# Substitutions in a nanobody designed against an MJ1316 domain protein

The target was the MJ1316 RNA cyclic group end recognition domain-containing protein from Euryarchaeota.

Target sequence, possibly a single domain: MRKSRALILRMYHDPGYRFADVGICYINRGAPGDLSCIGGDRILRLDRYYIEIASEKGTTPIPYHRVIRICYRGEVVWERGNPGKSGSCSP

Starting nanobody, numbered sequentially along the chain: QVQLQQSGGGLVQAGGSLRLSCAASGRTSSIGAVGWFRQAPGKEREFVGGIVVLTGFTTYADSVRGRFTISRDDAKATVYLQMNSLKPEDTAVYYCATRRLVVISRREEDYDIWGQGTQVTVSS

Computed backbone of the complex, before any changes:
């Protein structure tokens, strides 16, 4: 299991977290900086290979390998490549 | 219950290296993140760096970034602080601390369980 999926599942199942306060940032070509960030309130399903998110046209699958940053209440809790200096959790 | 045992400190010349250990025992599965803090004489305790145990994600204070590295050995329930290119201003008592959430905090009050402290002295 990818570490990103394991972390999101931990925050989804553990009642000590408010899942709506989770944020994920993923690669999205065409978006500003080729990056999009969403809150946990837009995550519909945590499938085996992808995250299903709400979109204008229904649902959009985001593969876990495209997730580059995970946040909780505005703090970076994981980032791909692990640079030791976090990026932004804001859109 | 979690207990933390620290080791690895000492005296070293400037430019040298040391590795500190923070060994956890008890209900170690409850540990979400480990933070390292240090306190020099006459100064407030300051954040050095931390690690999310589940993922290995790390972050560091600007003053140590690039010189210090945090790692873990899950089999030994131990977190390490590798300190390279040490400077006299790194002289302090170093503490490891744990919290349940998988969120590294720079605030010492967010950590529940603390190690006993390890003296690091860097001579010029």
């Amino acid at each position: 299991m990818r570490k990103s999926r394991a972390l999101i599942l931990r925050m989804y199942h553990d009642p000590g977290y408010r899942f709506a306060d989770v944020g994920i940032c993923y690669i999205n070509r065409g978006a500003p900086g080729d990056l999009s960030c969403i809150g946990g309130d837009r995550i519909l399903r945590l499938d085996r290979y992808y995250i299903e998110i709400a979109s204008e046209k229904g649902t959009t699958p985001i593969p876990y390998h495209r997730v580059i940053r995970i946040c909780y209440r505005g703090e970076v809790v994981w980032e791909r490549g692990n640079p030791g200096k976090s990026g932004s959790c804001s859109p | 219950q979690v207990q933390l045992q620290q080791s690895g400190g000492g005296l070293v010349q400037a430019g040298g290296s040391l590795r500190l250990s923070c060994a956890a025992s008890g209900r170690t599965s409850s540990i979400g993140a480990v933070g390292w803090f240090r306190q020099a004489p006459g100064k407030e305790r300051e954040f050095v760096g931390g690690i999310v145990v589940l993922t290995g994600f790390t972050t560091y204070a600007d003053s140590v970034r690039g010189r210090f590295t945090i790692s873990r050995d899950d089999a030994k329930a131990t977190v390490y602080l590798q300190m390279n290119s040490l400077k006299p201003e790194d002289t302090a008592v170093y503490y490891c601390a744990t919290r349940r959430l998988v969120v590294i905090s720079r605030r010492e009050e967010d950590y529940d369980i603390w190690g006993q402290g390890t003296q690091v002295t860097v001579s010029s």

All structures and effects on binding described here were predicted by computation, not measured in a laboratory.

## Trial 1: p.Thr55Tyr

The substitution p.Thr55Tyr, in the binder's CDR2, had a neutral predicted effect. Threonine had packed against the target's Lys3, Leu7 and Trp78 and made a backbone hydrogen bond to Lys3. Tyrosine kept Leu7 and Trp78 but lost Lys3. Several other contacts shifted, including the loss of an unfavorable approach between the binder's Arg72 and the similarly charged Lys3, so gains and losses may have cancelled. The starting design remained the current lead.

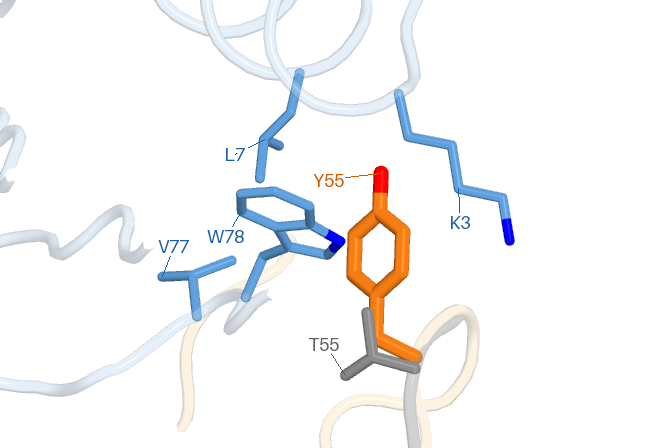
The p.Thr55Tyr site, with the old binder laid onto the new pose, shows the old side chain in gray, the new one in orange and target Lys3, Leu7, Val77 and Trp78 in blue. Only one of the repeated predictions is pictured each time, with dashes for its possible hydrogen bonds; the text follows the consensus of the predictions, so the two can differ.

## Trial 2: p.Arg100Lys

With p.Arg100Lys in CDR3, the binder underperformed in silico, and the change was dropped. Arginine had formed a salt bridge with Asp14 in a target loop, whereas the lysine variant could not be placed on the target with confidence. Since the charge was conserved, arginine's longer reach or its broad guanidinium group probably mattered.

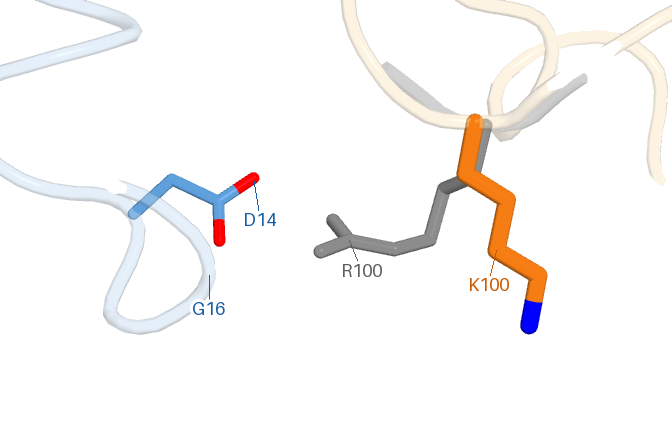
The p.Arg100Lys substitution is shown with target Asp14 and Gly16.

## Trial 3: p.Val103Pro

The predicted effect of p.Val103Pro, also in CDR3, was positive, and this variant became the current lead. Proline packed against the same target strand residues as valine, Tyr72 and Val77. Elsewhere, the binder's Ser30 and Ile31 gained backbone hydrogen bonds to target Arg10, binder Val52 reached target Val77, and binder Thr55 lost its hold on Lys3. Proline restricts the backbone, so it may have fixed the loop in a shape that seated the binder better.

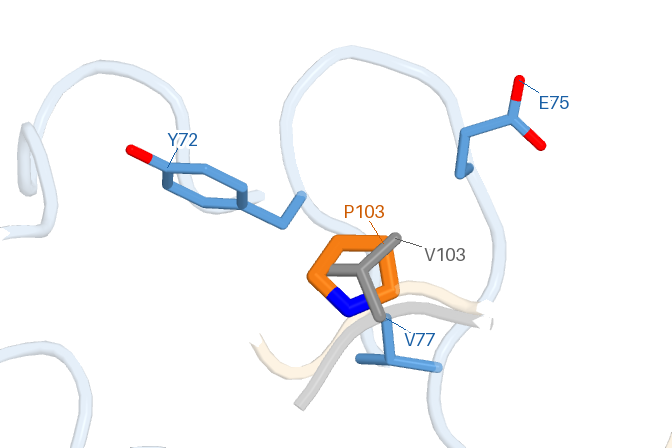
Target Tyr72, Glu75 and Val77 are drawn around p.Val103Pro.

## Trial 4: p.Thr55Val

The p.Thr55Val variant outperformed the current lead in silico and replaced it. In the proline background, Thr55 had packed against the target's Leu7 and Trp78 and hydrogen-bonded to the backbone of Val77. Valine gave up that bond, kept the packing and added contact with Lys3, while binder Val102 lost contact with target Arg10. Exchanging a hydroxyl for a methyl group preserves the side chain's shape, and the greater hydrophobicity plausibly suited these largely nonpolar surroundings.

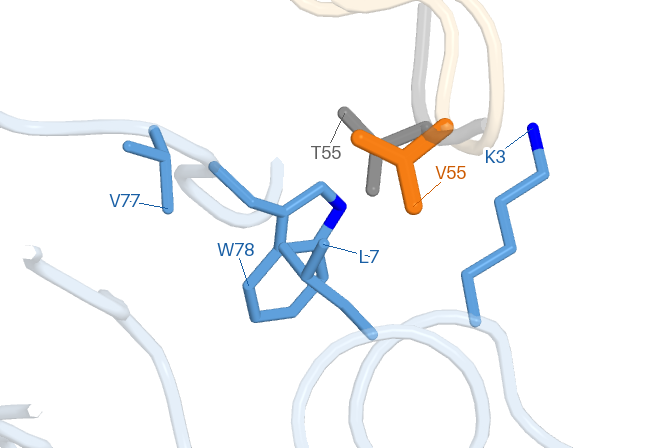
The p.Thr55Val substitution appears beside target Lys3, Leu7, Val77 and Trp78.

## Trial 5: p.Pro103Met

For p.Pro103Met the predicted effect was negative, so proline stayed. Methionine still touched the target's Tyr72 but traded Val77 for Glu75. The binder also lost the contact between its Val52 and target Val77 and the hydrogen bond from its Ile31 to Arg10, despite some gains at positions 55 and 102. A long, flexible residue may have supported the loop less well than the compact ring.

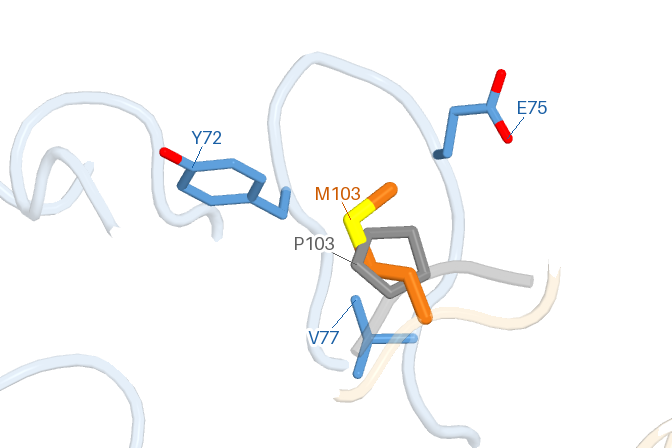
This view shows p.Pro103Met with target Tyr72, Glu75 and Val77.

## Trial 6: p.Leu101Pro

Introducing p.Leu101Pro into CDR3 had a strongly negative predicted effect and was rejected. Leucine had rested against Tyr17 in a target loop; with proline, no reliable binding arrangement emerged. Proline may have distorted the backbone between the binder's Arg100 and Val102, which respectively held the salt bridge to Asp14 and a backbone hydrogen bond to Tyr17.

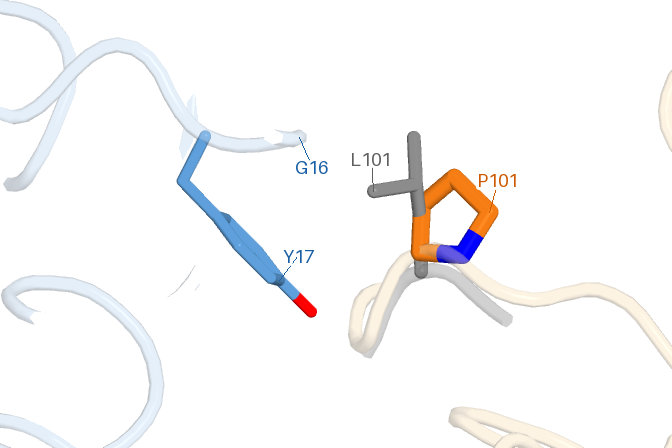
Target Gly16 and Tyr17 accompany p.Leu101Pro.

## Trial 7: p.Val102Phe

In silico, the CDR3 substitution p.Val102Phe outperformed the current lead and was carried forward. Valine had packed against the target's Leu7, Tyr17 and Val77. Phenylalanine kept these contacts and the backbone hydrogen bond to Tyr17, and also reached the helical residues Arg10 and Met11. The larger ring probably filled a hydrophobic space between helix, loop and strand more completely. The binder's Ser30 and Ile31 lost their bonds to Arg10, while its Val55 gained a backbone hydrogen bond to Lys3 and its Pro103 now lay against Glu75 and Val77.

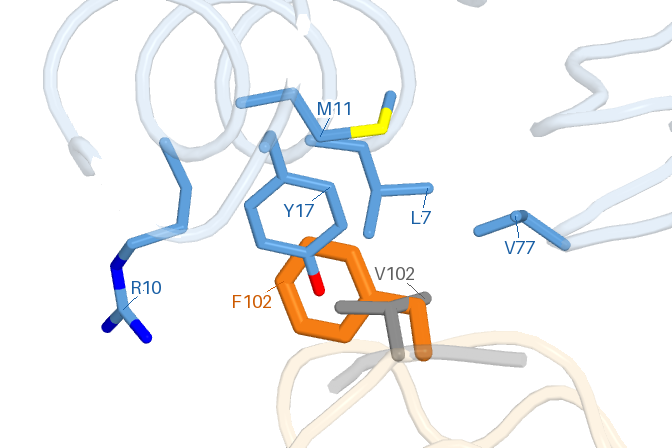
The p.Val102Phe substitution is drawn among target Leu7, Arg10, Met11, Tyr17 and Val77.

## Trial 8: p.Pro103Ser

The p.Pro103Ser variant underperformed severely in silico and was discarded. Proline had packed against the target's Glu75 and Val77, but serine left the position of the binder uncertain. Small and polar, serine offers neither proline's backbone restraint nor its nonpolar surface, and either loss could have contributed.

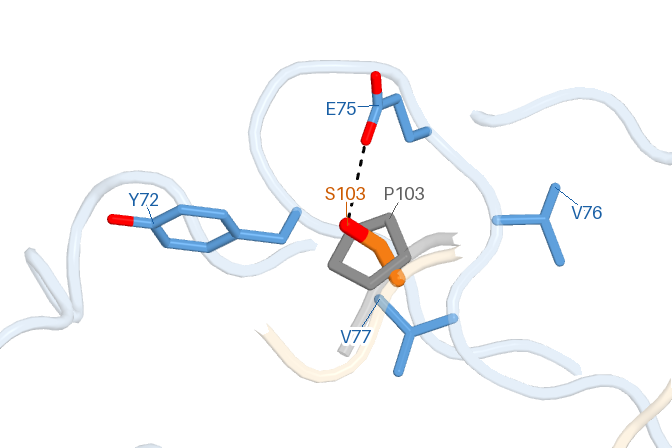
Target Tyr72, Glu75, Val76 and Val77 are shown near p.Pro103Ser.

## Trial 9: p.Phe57Leu

A negative predicted effect followed p.Phe57Leu in CDR2, and phenylalanine was retained. Its ring had lain along the target strand from Val76 to Glu79, whereas leucine reached only Val76 and Val77. The binder's Val55 also lost its hydrogen bond to target Lys3, and the binder's Arg72 came close to that like charge. Hydrophobicity alone was apparently insufficient without the breadth of the ring.

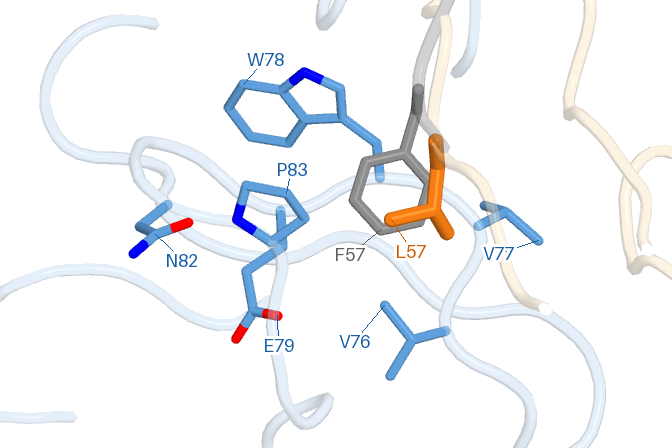
The p.Phe57Leu substitution is shown beside target Val76, Val77, Trp78 and Glu79.

## Trial 10: p.Phe57Tyr

The predicted effect of p.Phe57Tyr was neutral, leaving the current lead unchanged. Tyrosine covered the same target stretch, Val76 to Glu79, and added a hydrogen bond to Glu79. The shared six-membered ring seemed to be what counted. The new bond may have done little more than replace bonds that both groups would otherwise make with water.

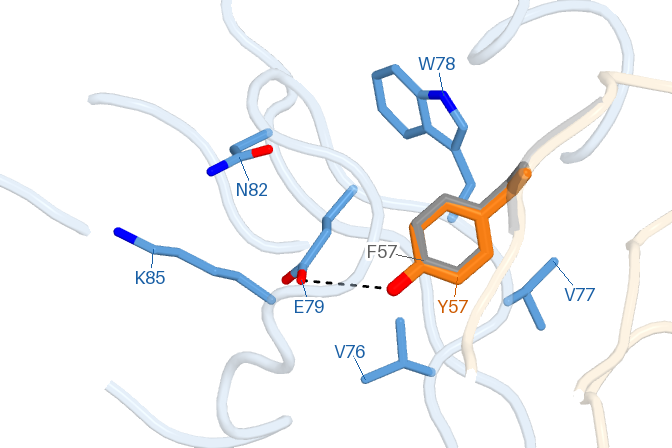
Target residues Val76 to Glu79 are drawn alongside p.Phe57Tyr.

## Trial 11: p.Ile104Phe

With p.Ile104Phe in CDR3, the predicted effect was strongly negative, and isoleucine was kept. Both residues only grazed the target's Glu75 and Val76, so the contacts did not explain the result. An effect on the loop's own shape was possible but not established.

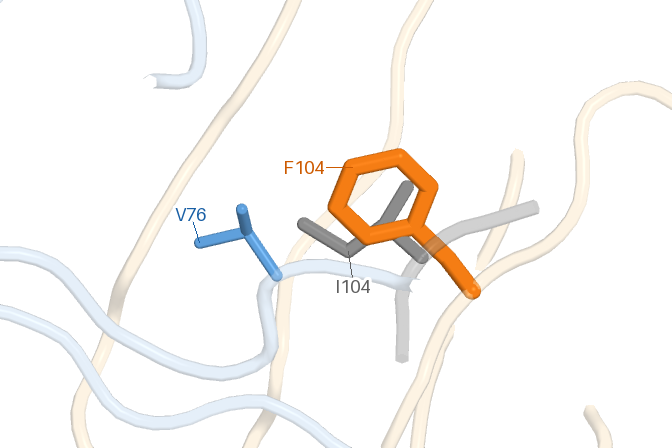
The p.Ile104Phe substitution appears with target Val76.

## Trial 12: p.Val55Ile

The variant carrying p.Val55Ile underperformed by a wide margin in silico and was set aside. Like valine, isoleucine packed against the target's Lys3, Leu7 and Trp78 and made the backbone hydrogen bond to Lys3. The contacts therefore offered no explanation. Nor was size alone a convincing one, because the larger tyrosine had been tolerated in the starting design.

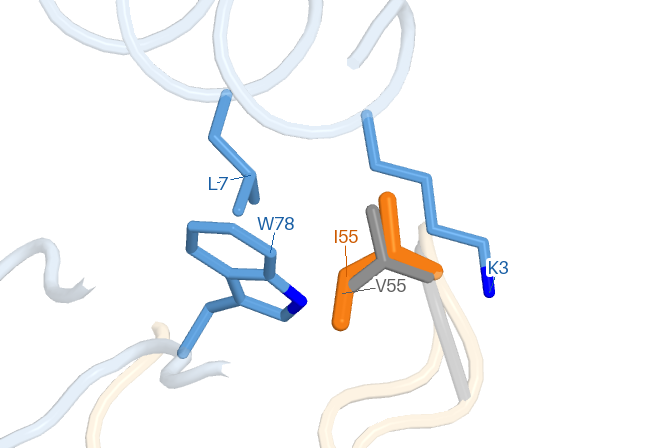
Target Lys3, Leu7 and Trp78 surround p.Val55Ile.

## Trial 13: p.Pro103Val

Restoring the original residue through p.Pro103Val had a strongly negative predicted effect, so proline again stayed. Valine kept the contacts with the target's Glu75 and Val77 and added Tyr72. However, binder Phe102 lost target Val77, and binder Leu54 exchanged Ala6 for Arg10 on the helix. Together with the methionine and serine results, this suggested that proline served chiefly to shape the loop and position its neighbors.

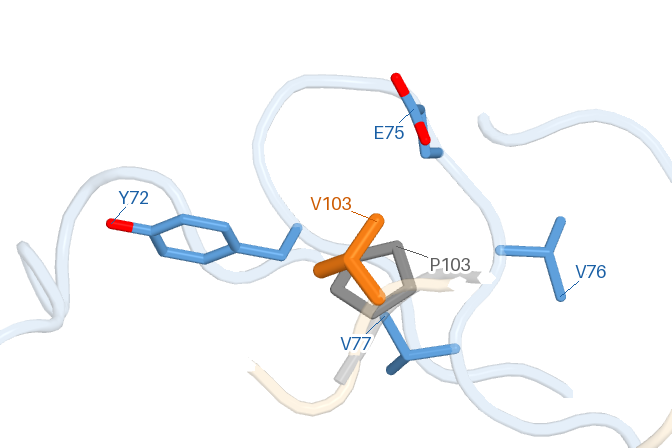
The p.Pro103Val substitution is drawn with target Tyr72, Glu75, Val76 and Val77.

## Trial 14: p.Leu101Met

The p.Leu101Met variant performed on a par with the current lead in silico and was not adopted. Methionine preserved leucine's packing against the target's Tyr17 and extended to Tyr72. The two side chains are similarly hydrophobic, and the longer reach brought no evident advantage.

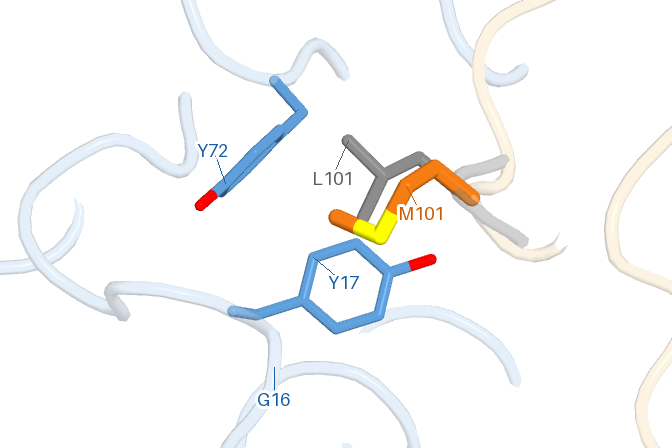
This close-up shows p.Leu101Met with target Gly16, Tyr17 and Tyr72.

## Trial 15: p.Leu101Phe

For p.Leu101Phe the predicted effect was neutral, and leucine remained. Phenylalanine packed against the target's Gly16 as well as Tyr17, while binder Val52 lost contact with target Val77. The position thus appeared to accept varied hydrophobic side chains, consistent with the idea that proline had disturbed the backbone.

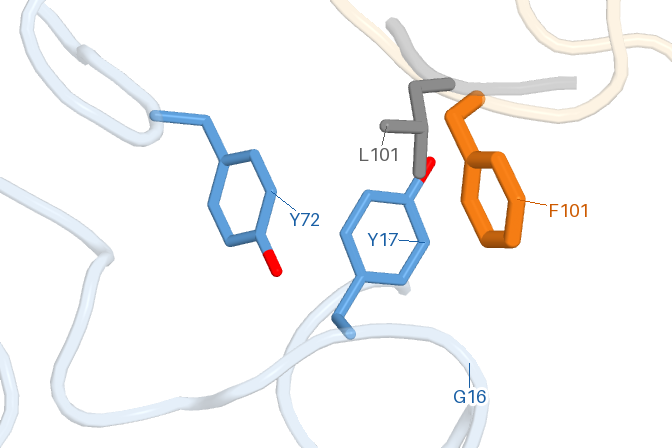
Target Gly16, Tyr17 and Tyr72 are displayed around p.Leu101Phe.

## Trial 16: p.Phe57His

In silico, p.Phe57His markedly underperformed the current lead and was rejected. Histidine retained contact with the target's Val76, Val77 and Trp78 but not Glu79. The binder's Ser30 regained its bond to Arg10 and its Leu101 touched Gly16, but its Arg72 again approached target Lys3. A smaller, more polar ring was probably a poor cover for this largely hydrophobic strand.

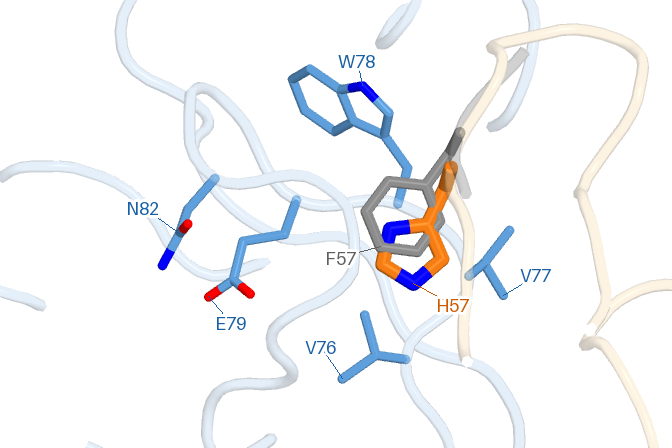
The p.Phe57His substitution is shown along target residues Val76 to Glu79.

## Trial 17: p.Phe57Arg

The predicted effect of p.Phe57Arg was strongly negative, and the current lead stood. Arginine packed against the target's Val76 and Val77, hydrogen-bonded to the Val76 backbone and formed a salt bridge with Glu79, but it lost Trp78. Binder Ser30 bonded to Arg10, while binder Val55 lost its bond to Lys3 and binder Arg72 drew near that lysine. The new polar interactions apparently could not compensate for the missing aromatic packing.

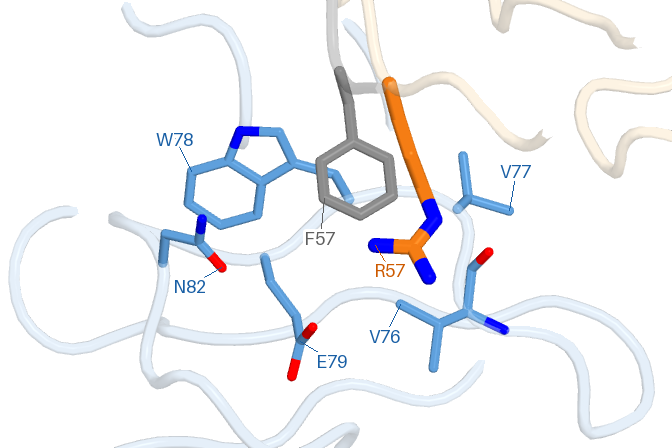
Target Val76, Val77, Trp78 and Glu79 are drawn next to p.Phe57Arg.

## Trial 18: p.Val55Asp

Carrying p.Val55Asp, the binder underperformed greatly in silico, so valine was retained. Valine had sat against the target's Lys3, Leu7 and Trp78, whereas aspartate yielded no dependable model of the complex. Although Lys3 offered an opposite charge, placing a carboxylate against leucine and tryptophan probably cost too much in lost hydration.

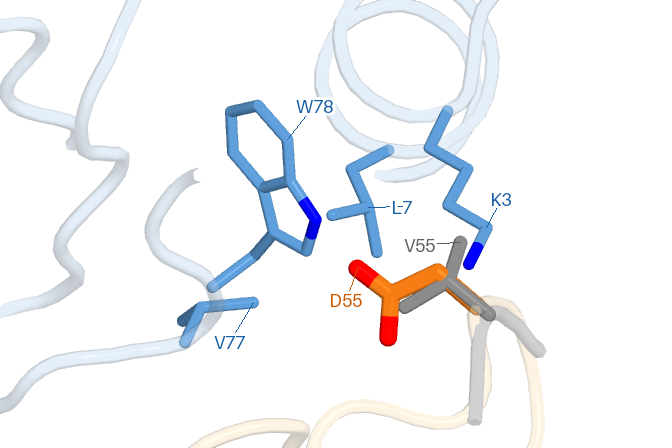
The p.Val55Asp variant is laid onto the earlier design's pose, with target Lys3, Leu7, Val77 and Trp78.

## Trial 19: p.Arg99Phe

The CDR3 substitution p.Arg99Phe had a negative predicted effect and was not kept. Neither arginine nor phenylalanine made consistent contact with the target, so the interface did not account for the decline. Arginine may have contributed indirectly, through loop structure or overall charge.

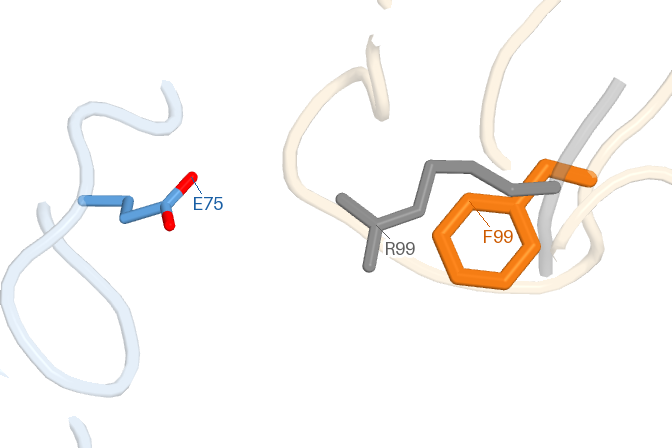
The p.Arg99Phe substitution is shown with target Glu75.

## The final design: p.Thr55Val, p.Val102Phe and p.Val103Pro

The best design overall was the variant from trial 7, which combined p.Thr55Val, p.Val102Phe and p.Val103Pro. It far outperformed the starting nanobody in silico, and its interface was predicted with confidence.

Final sequence: QVQLQQSGGGLVQAGGSLRLSCAASGRTSSIGAVGWFRQAPGKEREFVGGIVVLVGFTTYADSVRGRFTISRDDAKATVYLQMNSLKPEDTAVYYCATRRLFPISRREEDYDIWGQGTQVTVSS

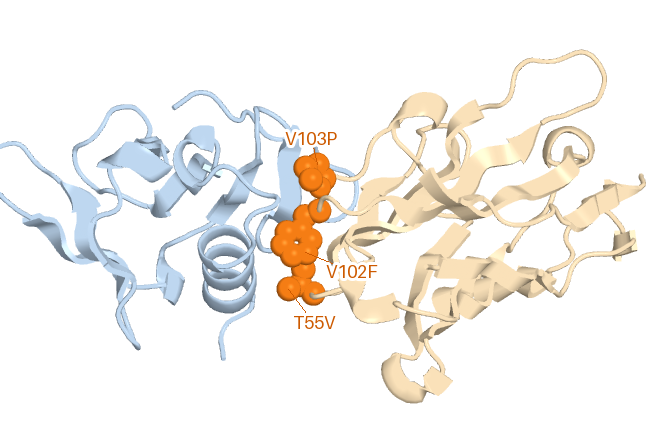
The whole final complex is shown with the target in pale blue, the binder in pale orange and the side chains that differ from the start as orange spheres.

## What the predictions favored at this target

The predictions favored a mainly hydrophobic interface spanning the target's helix and strands. In CDR3, phenylalanine at binder position 102 was preferred to valine, reaching target Leu7, Arg10, Met11, Tyr17 and Val77. Proline at 103 surpassed every alternative tried, and arginine at 100 was the preferred partner for target Asp14. Position 101 accepted leucine, methionine or phenylalanine against target Tyr17.

In CDR2, the models favored valine at 55, against target Lys3, Leu7 and Trp78, and phenylalanine or tyrosine at 57, along target Val76 to Glu79. The binder's Val52 and Leu54 supplied further packing, and its framework Arg65 hydrogen-bonded to the backbone of target Gly84, but these positions were not varied.

The predictions disfavored proline at binder position 101, aspartate at 55, and leucine, histidine or arginine at 57. Even the conservative changes to lysine at 100 and isoleucine at 55 were unfavorable, as was phenylalanine at 99 or 104, where there was little or no target contact. Overall, the models favored well-fitted nonpolar side chains and a preserved salt bridge to Asp14 over additional polar contacts with the target strand.